The target is a MaoC-like protein from Bacteroidales.

Target sequence: MDILQLAKHSQQIQHIYSITPEVYYSFQRCSNDYNPLHTDEDFAKRKNFSERVMYGNILNCFVSHFVGMLLPVRDVILIAQDIQYHRPVYLYDEICMEATVNNVSDTVNIIEYKLKFFKQVEEKKTIVAKGHVQVGLLKE

Starting nanobody, numbered sequentially along its chain: QVQLVESGGGLVQAGGSLRLSCAASGFTVSIDDMAWYRQAPGKEREWVAAILVKARKLKYADSVKGRFTISRDNAKNTVYLQMNSLKPEDTAVYYCYVHAGREYWGQGTQVTVSA

The two are predicted to dock like this:
């Protein structure tokens, strides 16, 4: 599958991620990030959050899952990504990631996807983060 | 010795109700979270309802919101799941979960909802 076919078959992809204890504490352990914002409910409340705040970089773990598992091919590599955080996310939230093809370069075999992360309650979407990811198609 | 003991599962007709109980004992550190998970045959285990103990917040999966209620009896250190308006798709093994320094799981109780 060439880069243009890949872009056609991956024009928009959505996936729902649940912020389960397994996700939360696995990230805590692998990052060694024990900041009280993420570990101490009283600290988080004093900072005007309703509860411990989820690690923002967990969303980048979901980008890894998108690139590695949700594309129709496996011969891909992550080239670059960026993310801007807009709203806090909490344990047990369900986060929808929406990836949409934003740009395709046949010359360098790269697709750029625009990323939106949002919570959806009934009909209301609330953006929690936005970003981009560039994916390279690997040659033989 | 940490123990989680579930009870209250069984067979019930659609539209009916069940109340699950999970008695928790033996914890030496403070409890962060208490939750119920379920696993239907051939499916992944999924969370259903949770208590964030220190935040004093209840959380529910969308599929059970308005039908299930999680609660805790602090005196008995017991967590409950009241399940109302049960549907065949609620059929699963229900697991008690506690996070207190690390995760702990009960052995599960079967809930079967007949059409």
């Amino acid at each position: 599958m060439d880069i243009l076919q890949l872009a056609k078959h991956s024009q928009q992809i959505q996936h729902i991620y649940s912020i389960t204890p397994e996700v939360y504490y696995s990230f805590q352990r692998c990052s060694n990030d024990y900041n009280p914002l993420h570990t101490d409910e009283d600290f988080a409340k004093r900072k005007n959050f309703s509860e411990r705040v989820m690690y923002g970089n967990i969303l980048n773990c979901f980008v890894s899952h998108f690139v590695g598992m949700l594309l129709p091919v496996r011969d891909v590599i992550l080239i670059a990504q960026d993310i801007q955080y807009h709203r806090p996310v909490y344990l047990y939230d369900e986060i929808c990631m929406e990836a949409t093809v934003n740009n395709v370069s046949d010359t360098v075999n790269i697709i750029e996807y625009k990323l939106k992360f949002f919570k959806q309650v009934e009909e209301k979407k609330t953006i929690v983060a936005k970003g981009h990811v560039q994916v390279g198609l690997l040659k033989e | 010795q940490v123990q989680l003991v579930e009870s209250g599962g069984g067979l019930v007709q659609a539209g009916g109700s069940l109340r699950l109980s999970c008695a928790a004992s033996g914890f030496t550190v403070s409890i962060d979270d208490m939750a119920w998970y379920r696993q239907a045959p051939g499916k992944e285990r999924e969370w259903v309802a949770a208590i964030l103990v220190k935040a004093r917040k209840l959380k529910y999966a969308d599929s059970v919101k308005g039908r299930f209620t999680i609660s805790r009896d602090n005196a008995k250190n017991t967590v409950y799941l009241q399940m109302n308006s049960l549907k065949p798709e609620d059929t699963a093994v229900y697991y008690c979960y506690v996070h207190a320094g690390r995760e702990y799981w009960g052995q599960g109780t079967q809930v079967t909802v007949s059409a």

All structures and changes in binding described here are predicted, not measured.

## Candidate 1: position 55

Would you expect A55->P, in the binder's CDR2, to loosen its hold on the target?

Result: Yes, the predicted hold loosens. A55 makes a backbone hydrogen bond to the target's K45, whereas proline, a rigid residue with no backbone NH, rests against target E51 instead. Despite gains elsewhere, the binder's D33 also loses its links to target Y25 and R52, suggesting that the nanobody shifts.

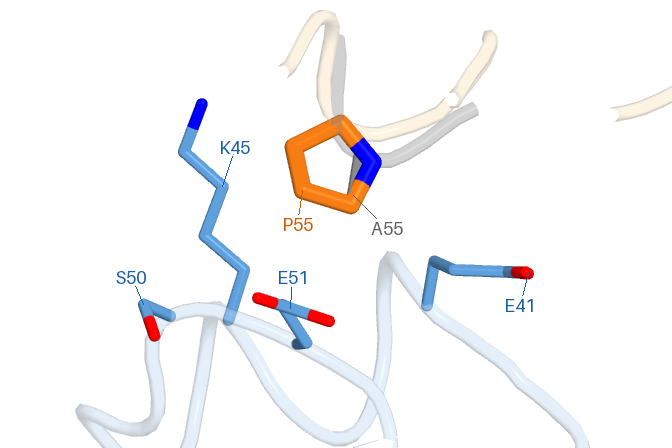
A55->P near target E41, K45, S50 and E51, with the old side chain gray, the new one orange and target residues blue. In every panel, a dashed line is a polar contact in that particular model; the text counts only contacts that most of the models share.

## Candidate 2: position 33

How does predicted affinity change with D33->H in CDR1?

Result: It holds roughly steady. D33 hydrogen-bonds to target Y25 and forms a salt bridge with target R52. Histidine instead lies against the target's P21, Y25 and Y92 and hydrogen-bonds to Y92. The binder's neighboring D32 takes over the aspartate's old bonds, which probably cushions the change. The starting design stays.

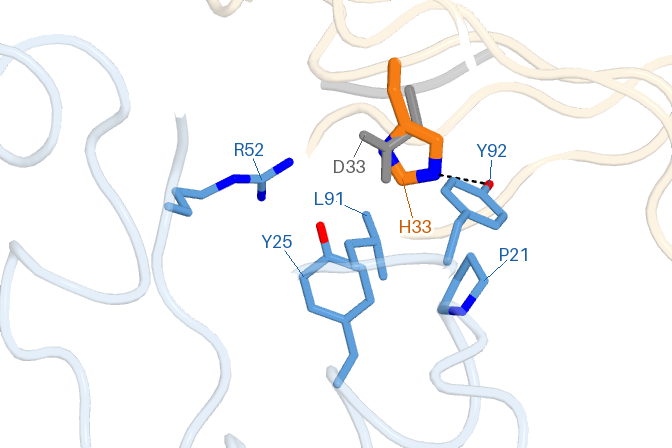
D33->H near target P21, Y25, R52 and Y92.

## Candidate 3: CDR1 and CDR2

How do D33->M, L52->Q, A55->R and K59->I together alter the modelled interaction?

Result: It is greatly diminished, and no reliable bound structure emerges. Isoleucine cannot reproduce K59's salt bridge to target E51 or its hydrogen bond to the backbone of target L91. That is a plausible cause, but the other replacements also alter residues touching the target.

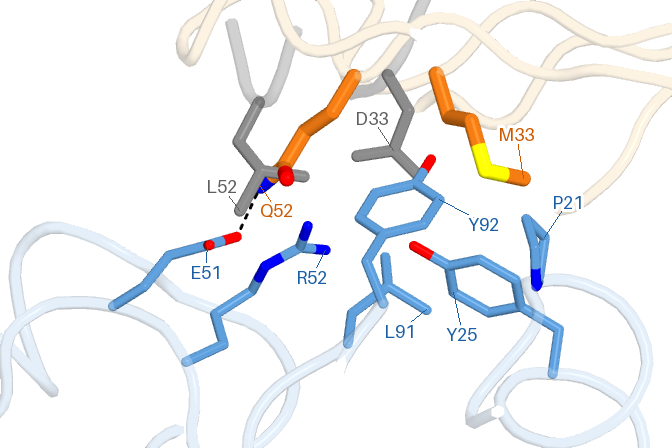
D33->M and L52->Q near target Y25, E51, R52 and Y92.

## Candidate 4: position 52

Tighter or looser predicted binding after L52->K in CDR2?

Result: Looser. Leucine rests on the ring of target Y92. Lysine keeps that contact and also bonds to the target's E51 and L91 backbone, but the binder's K59 loses those same partners and pairs with target D93. The lysines appear to compete for one site.

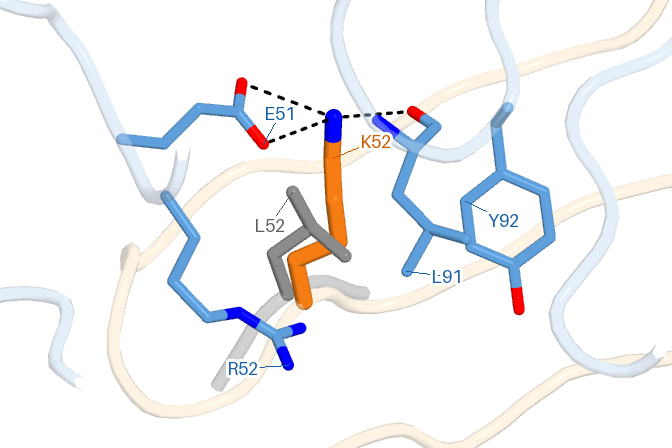
L52->K near target E51, L91 and Y92.

## Candidate 5: position 59

Would you expect K59->R in CDR2 to weaken the binder's grip?

Result: Yes, the computed grip weakens. Arginine keeps lysine's contacts with target E51, L91 and Y92 and adds a salt bridge to target D93, while the binder's K57 shifts its packing from target S50 to E51. The contacts do not clearly explain the decline; the broader arginine head may fit less well.

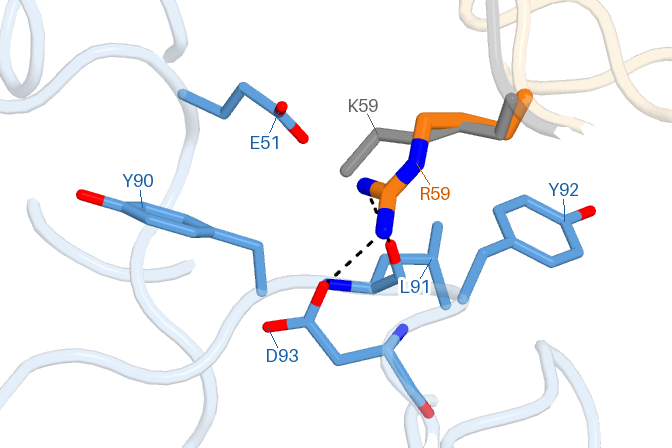
K59->R near target E51, L91, Y92 and D93.

## Candidate 6: position 103

What happens to predicted affinity with E103->H in CDR3?

Result: It rises. Glutamate has no lasting contact with the target, whereas histidine settles against P21 and Y25 on a target helix. A ring probably suits these ring-shaped neighbors, and removing a negative charge near target E22 may also help. This becomes the best design so far, and H103 is carried forward.

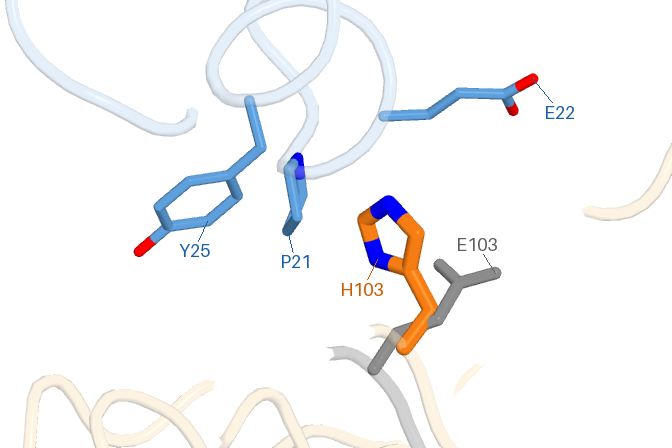
E103->H near target P21, E22 and Y25.

## Candidate 7: across the CDRs

What do D32->I, K54->Y, K59->M and H99->V do to the predicted interaction?

Result: They diminish it sharply, leaving the binder's placement uncertain. D32 only grazes target Y25, but K54 lies against target E41 and H99 against Y25. Methionine has roughly K59's shape without its charge for target E51. Any of these changes could contribute.

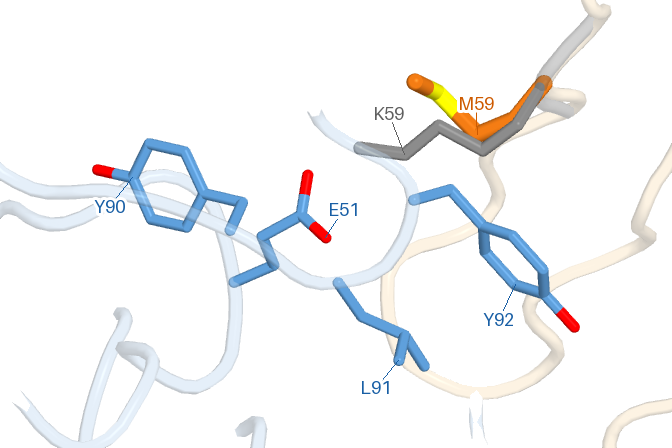
K59->M laid onto the earlier design's pose, near target E51, L91 and Y92.

## Candidate 8: CDR2 and position 97

Is modelled binding tighter or looser after A50->V, L52->V, A55->S and Y97->F?

Result: Much looser, with no dependable complex. The binder's A50 and L52 both meet target Y92, A55 bonds to target K45, and Y97 rests on target P21. Valine at 50 might crowd Y92, but these modest-looking replacements cannot be judged separately.

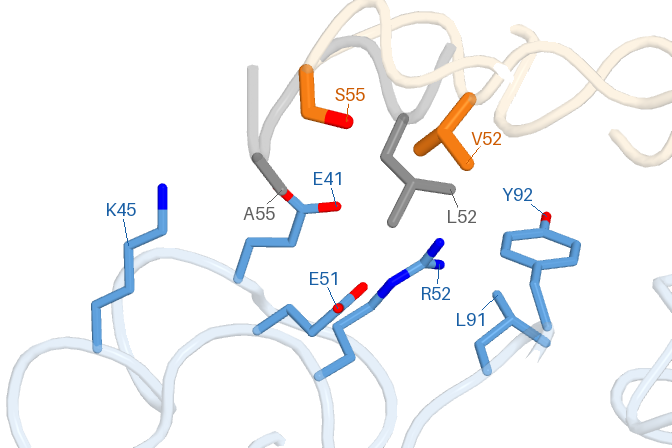
L52->V and A55->S near target E41, K45, L91 and Y92.

## Candidate 9: positions 32, 33, 54 and 99

Would you expect D32->E, D33->E, K54->T and H99->D to loosen the hold?

Result: Yes, the predicted hold loosens greatly, and the model finds no convincing arrangement. The set lengthens the acid that pairs with target R52, removes a positive charge beside target E41 and replaces a ring on target Y25 with an acid. Added negative charge may suit this largely acidic surface poorly.

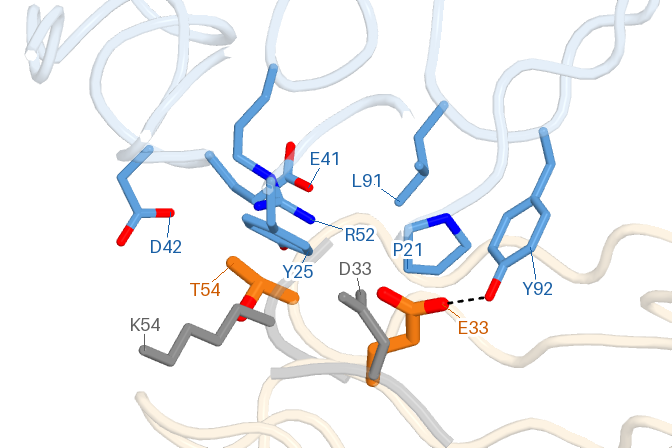
D33->E and K54->T near target Y25, E41, D42 and R52.

## Candidate 10: position 56

How does computed affinity respond to R56->G in CDR2?

Result: It stays about the same. Arginine has no steady partner on the target, and glycine only brushes target K45. The binder's K54 gains a backbone hydrogen bond to K45, while its D33 loses the bond to target Y25. The arginine seems dispensable, but the replacement is not kept.

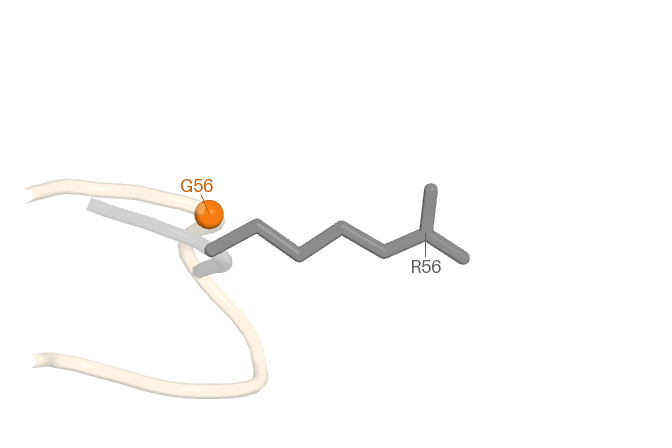
R56->G, with no target residue close enough to be drawn.

## Candidate 11: position 59

How does K59->S alter the predicted interaction?

Result: It is greatly diminished, with no trustworthy bound structure. Lysine's chain runs along target Y92 while its charged tip bonds to target E51 and the L91 backbone. Serine is short and neutral, so it presumably cannot do either job. Made alone, this replacement singles out K59 as a likely anchor.

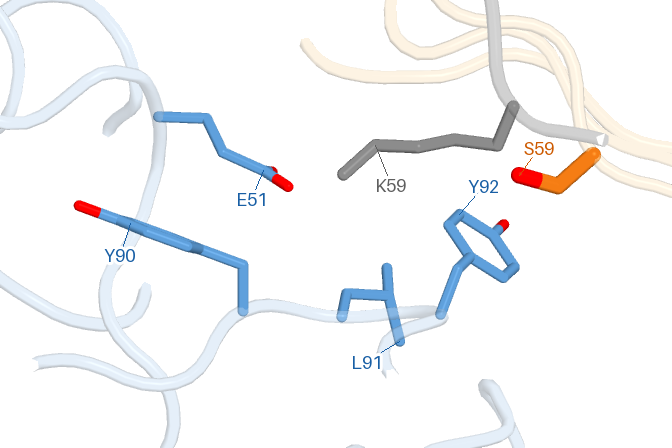
K59->S near target E51, L91 and Y92.

## Candidate 12: CDR2 and CDR3

Tighter or looser predicted binding after A50->R, K57->R, H99->L and H103->Y?

Result: Far looser, and the binding geometry is unresolved. A long arginine may not fit where A50 meets target Y92. However, K57's contacts with target S50 and E51 and both histidines' contacts with target Y25 are also at stake, so the cause remains open.

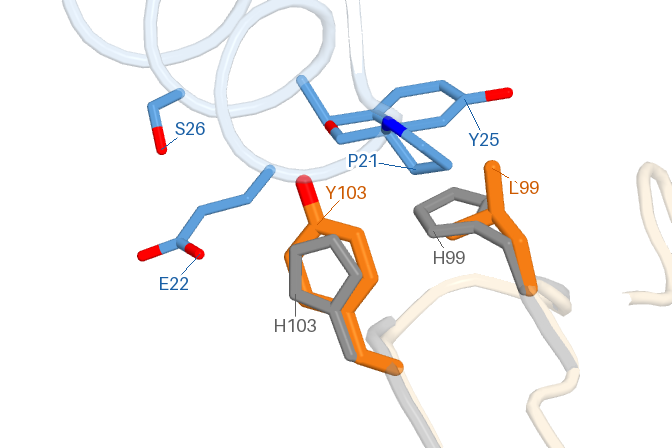
H103->Y and H99->L laid onto the earlier design's pose, near target P21, E22 and Y25.

## Candidate 13: positions 55, 57, 59 and 99

Would you expect A55->G, K57->R, K59->R and H99->K to weaken binding?

Result: Yes, predicted binding is much weaker, with no credible placement. Both binder lysines that pair with target E51 become bulkier, glycine makes CDR2 more flexible, and the ring against target Y25 is gone. K59->R is unfavorable even alone, so preserving charge seems insufficient.

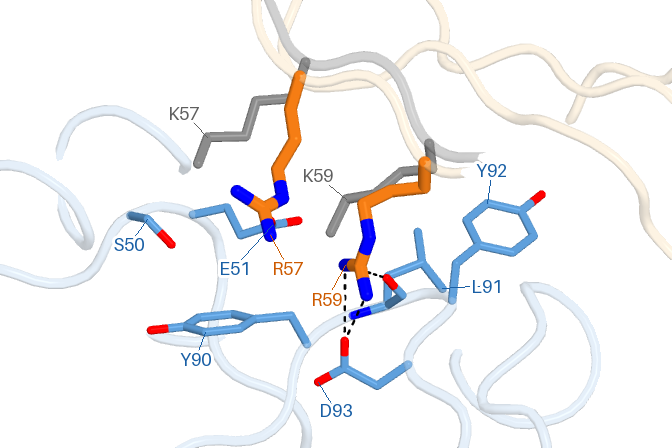
K59->R and K57->R near target S50, E51, Y92 and D93.

## Candidate 14: positions 29, 55, 58 and 99

How does predicted affinity change with V29->S, A55->S, L58->I and H99->Y?

Result: It falls. Binder positions 29 and 58 make no lasting target contact before or after, and tyrosine at 99 lies on target Y25 as histidine does. Serine at 55 still touches target E41 but lacks alanine's backbone bond to target K45. That loss may matter, as may changes in loop shape.

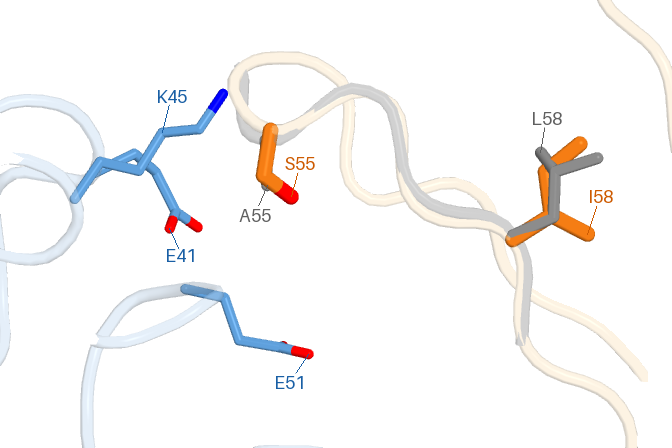
A55->S and L58->I near target E41, K45 and E51.

## Candidate 15: positions 33, 52, 53 and 99

How do D33->S, L52->T, V53->I and H99->Y alter the computed interaction?

Result: It is enhanced. Serine at 33 touches and hydrogen-bonds to target Y92, while the binder's D32 takes over the bonds to target Y25 and R52. Threonine at 52 keeps leucine's contact with Y92, and the binder's A35 now reaches that ring too. Smaller side chains may let Y92 nestle closer.

Tyrosine at 99 spans target P21 as well as Y25, while position 53 still has no steady contact. The binder's H103 leaves Y25, and its A55 loses the bond to target K45, which therefore seems nonessential. No single replacement can take the credit, and all four are carried forward in the best design so far.

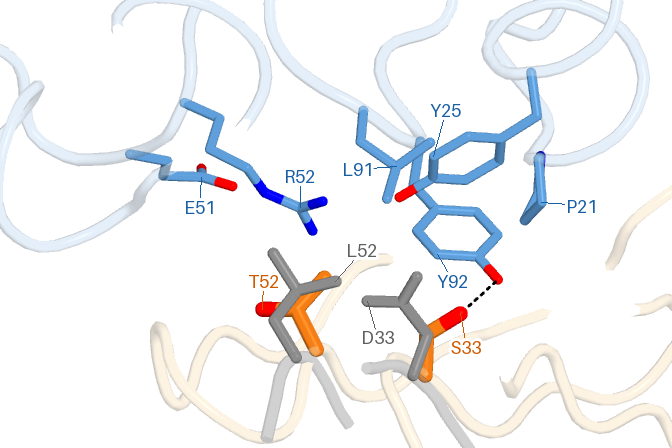
L52->T and D33->S near target Y25, R52, L91 and Y92.

## Candidate 16: positions 33, 52, 99 and 103

Tighter or looser modelled binding after S33->H, T52->L, Y99->H and H103->E?

Result: Looser. H33 and L52 still contact target Y92, but the binder's A35 no longer does. Position 99 loses target P21, and position 103 loses both P21 and target E22. The binder's K54 also gives up a salt bridge to target D42. A55's bond to target K45 returns, apparently without compensating.

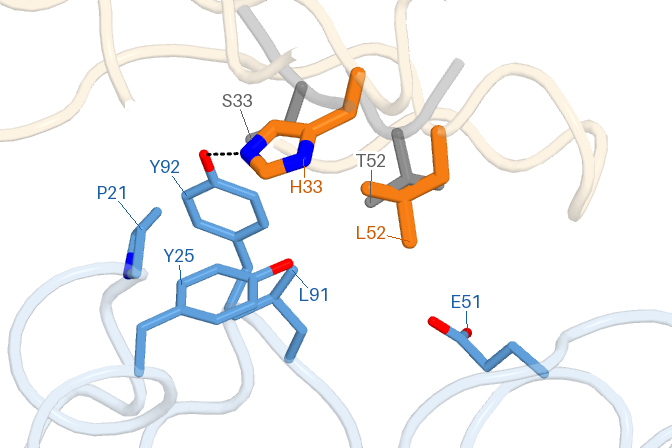
S33->H and T52->L near target P21, Y25, L91 and Y92.

## Candidate 17: positions 33, 52, 101 and 102

Would you expect S33->H, T52->L, G101->K and R102->T to loosen the binder's hold?

Result: Yes, the predicted hold loosens, even with Y99 and H103 retained. Binder positions 101 and 102 have no steady target contact either way. Again, the binder's A35 loses target Y92, its W47 loses target E94, and its K54 loses target D42. The repetition suggests that the bulkier pair at 33 and 52 changes how the binder sits, though neither replacement is isolated here.

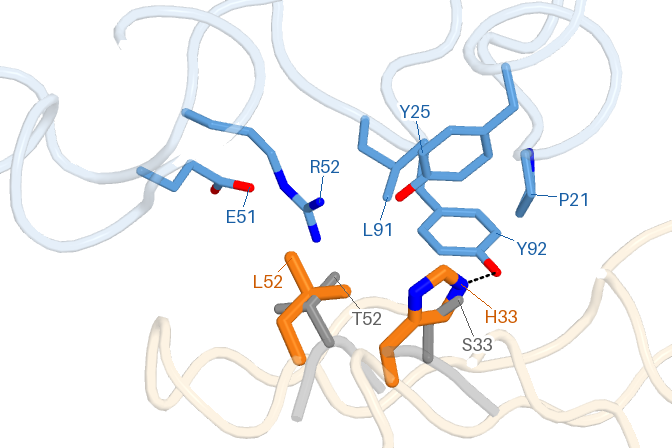
S33->H and T52->L near target P21, Y25, R52 and Y92.

## Candidate 18: positions 32, 50, 57 and 97

What happens to predicted affinity with D32->F, A50->D, K57->Y and Y97->V?

Result: It falls steeply, and no reliable complex forms in the model. Phenylalanine cannot make D32's bonds to target Y25 and R52, and aspartate at 50 puts a charge against target Y92. The binder also loses a lysine beside target E51 and a ring on target P21. Their separate effects are unknown.

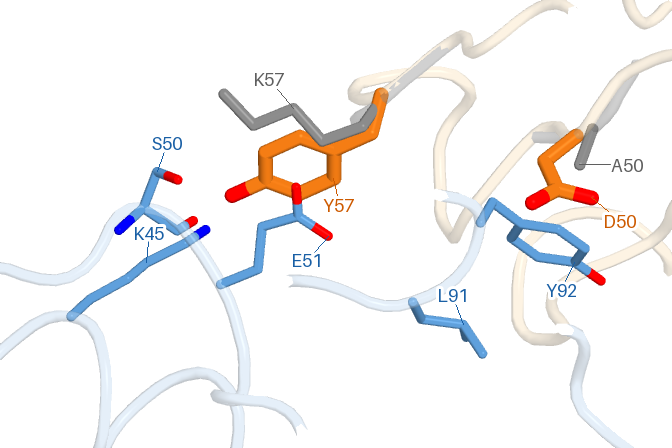
K57->Y and A50->D laid onto the earlier design's pose, near target S50, E51 and Y92.

## What the target wants

The best design overall is candidate 15, which carries D33->S, L52->T, V53->I, H99->Y and E103->H. It is predicted to bind far better than the start, with a confidently modelled interface.

Final sequence: QVQLVESGGGLVQAGGSLRLSCAASGFTVSIDSMAWYRQAPGKEREWVAAITIKARKLKYADSVKGRFTISRDNAKNTVYLQMNSLKPEDTAVYYCYVYAGRHYWGQGTQVTVSA

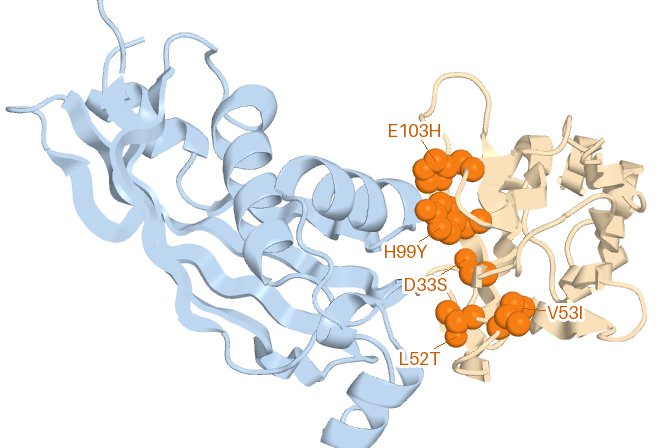
The final complex, with the target pale blue, the binder pale orange and side chains that differ from the start as orange spheres.

The predictions favor a close fit around target Y92, formed by the binder's compact S33, A35, A50 and T52 together with framework W47. Beside it they favor lysine at binder position 59, which lies along Y92 and bonds to the target's E51, D93 and L91 backbone. Both arginine and serine fare worse there.

On the target helix bearing P21, E22 and Y25, the predictions favor rings: the binder's Y97, Y99 and H103, of which only H103 is shown to help on its own. Binder D32 supplies an acid for target R52 and Y25, while binder K54 and K57 sit beside the target's acidic D42 and E51.

The predictions argue against proline at binder position 55, a competing lysine at 52 and, more tentatively, larger side chains at 33 and 52 together. An added salt bridge does not guarantee a predicted gain, and every candidate that changes position 50 or 57 fares far worse, though always alongside other replacements.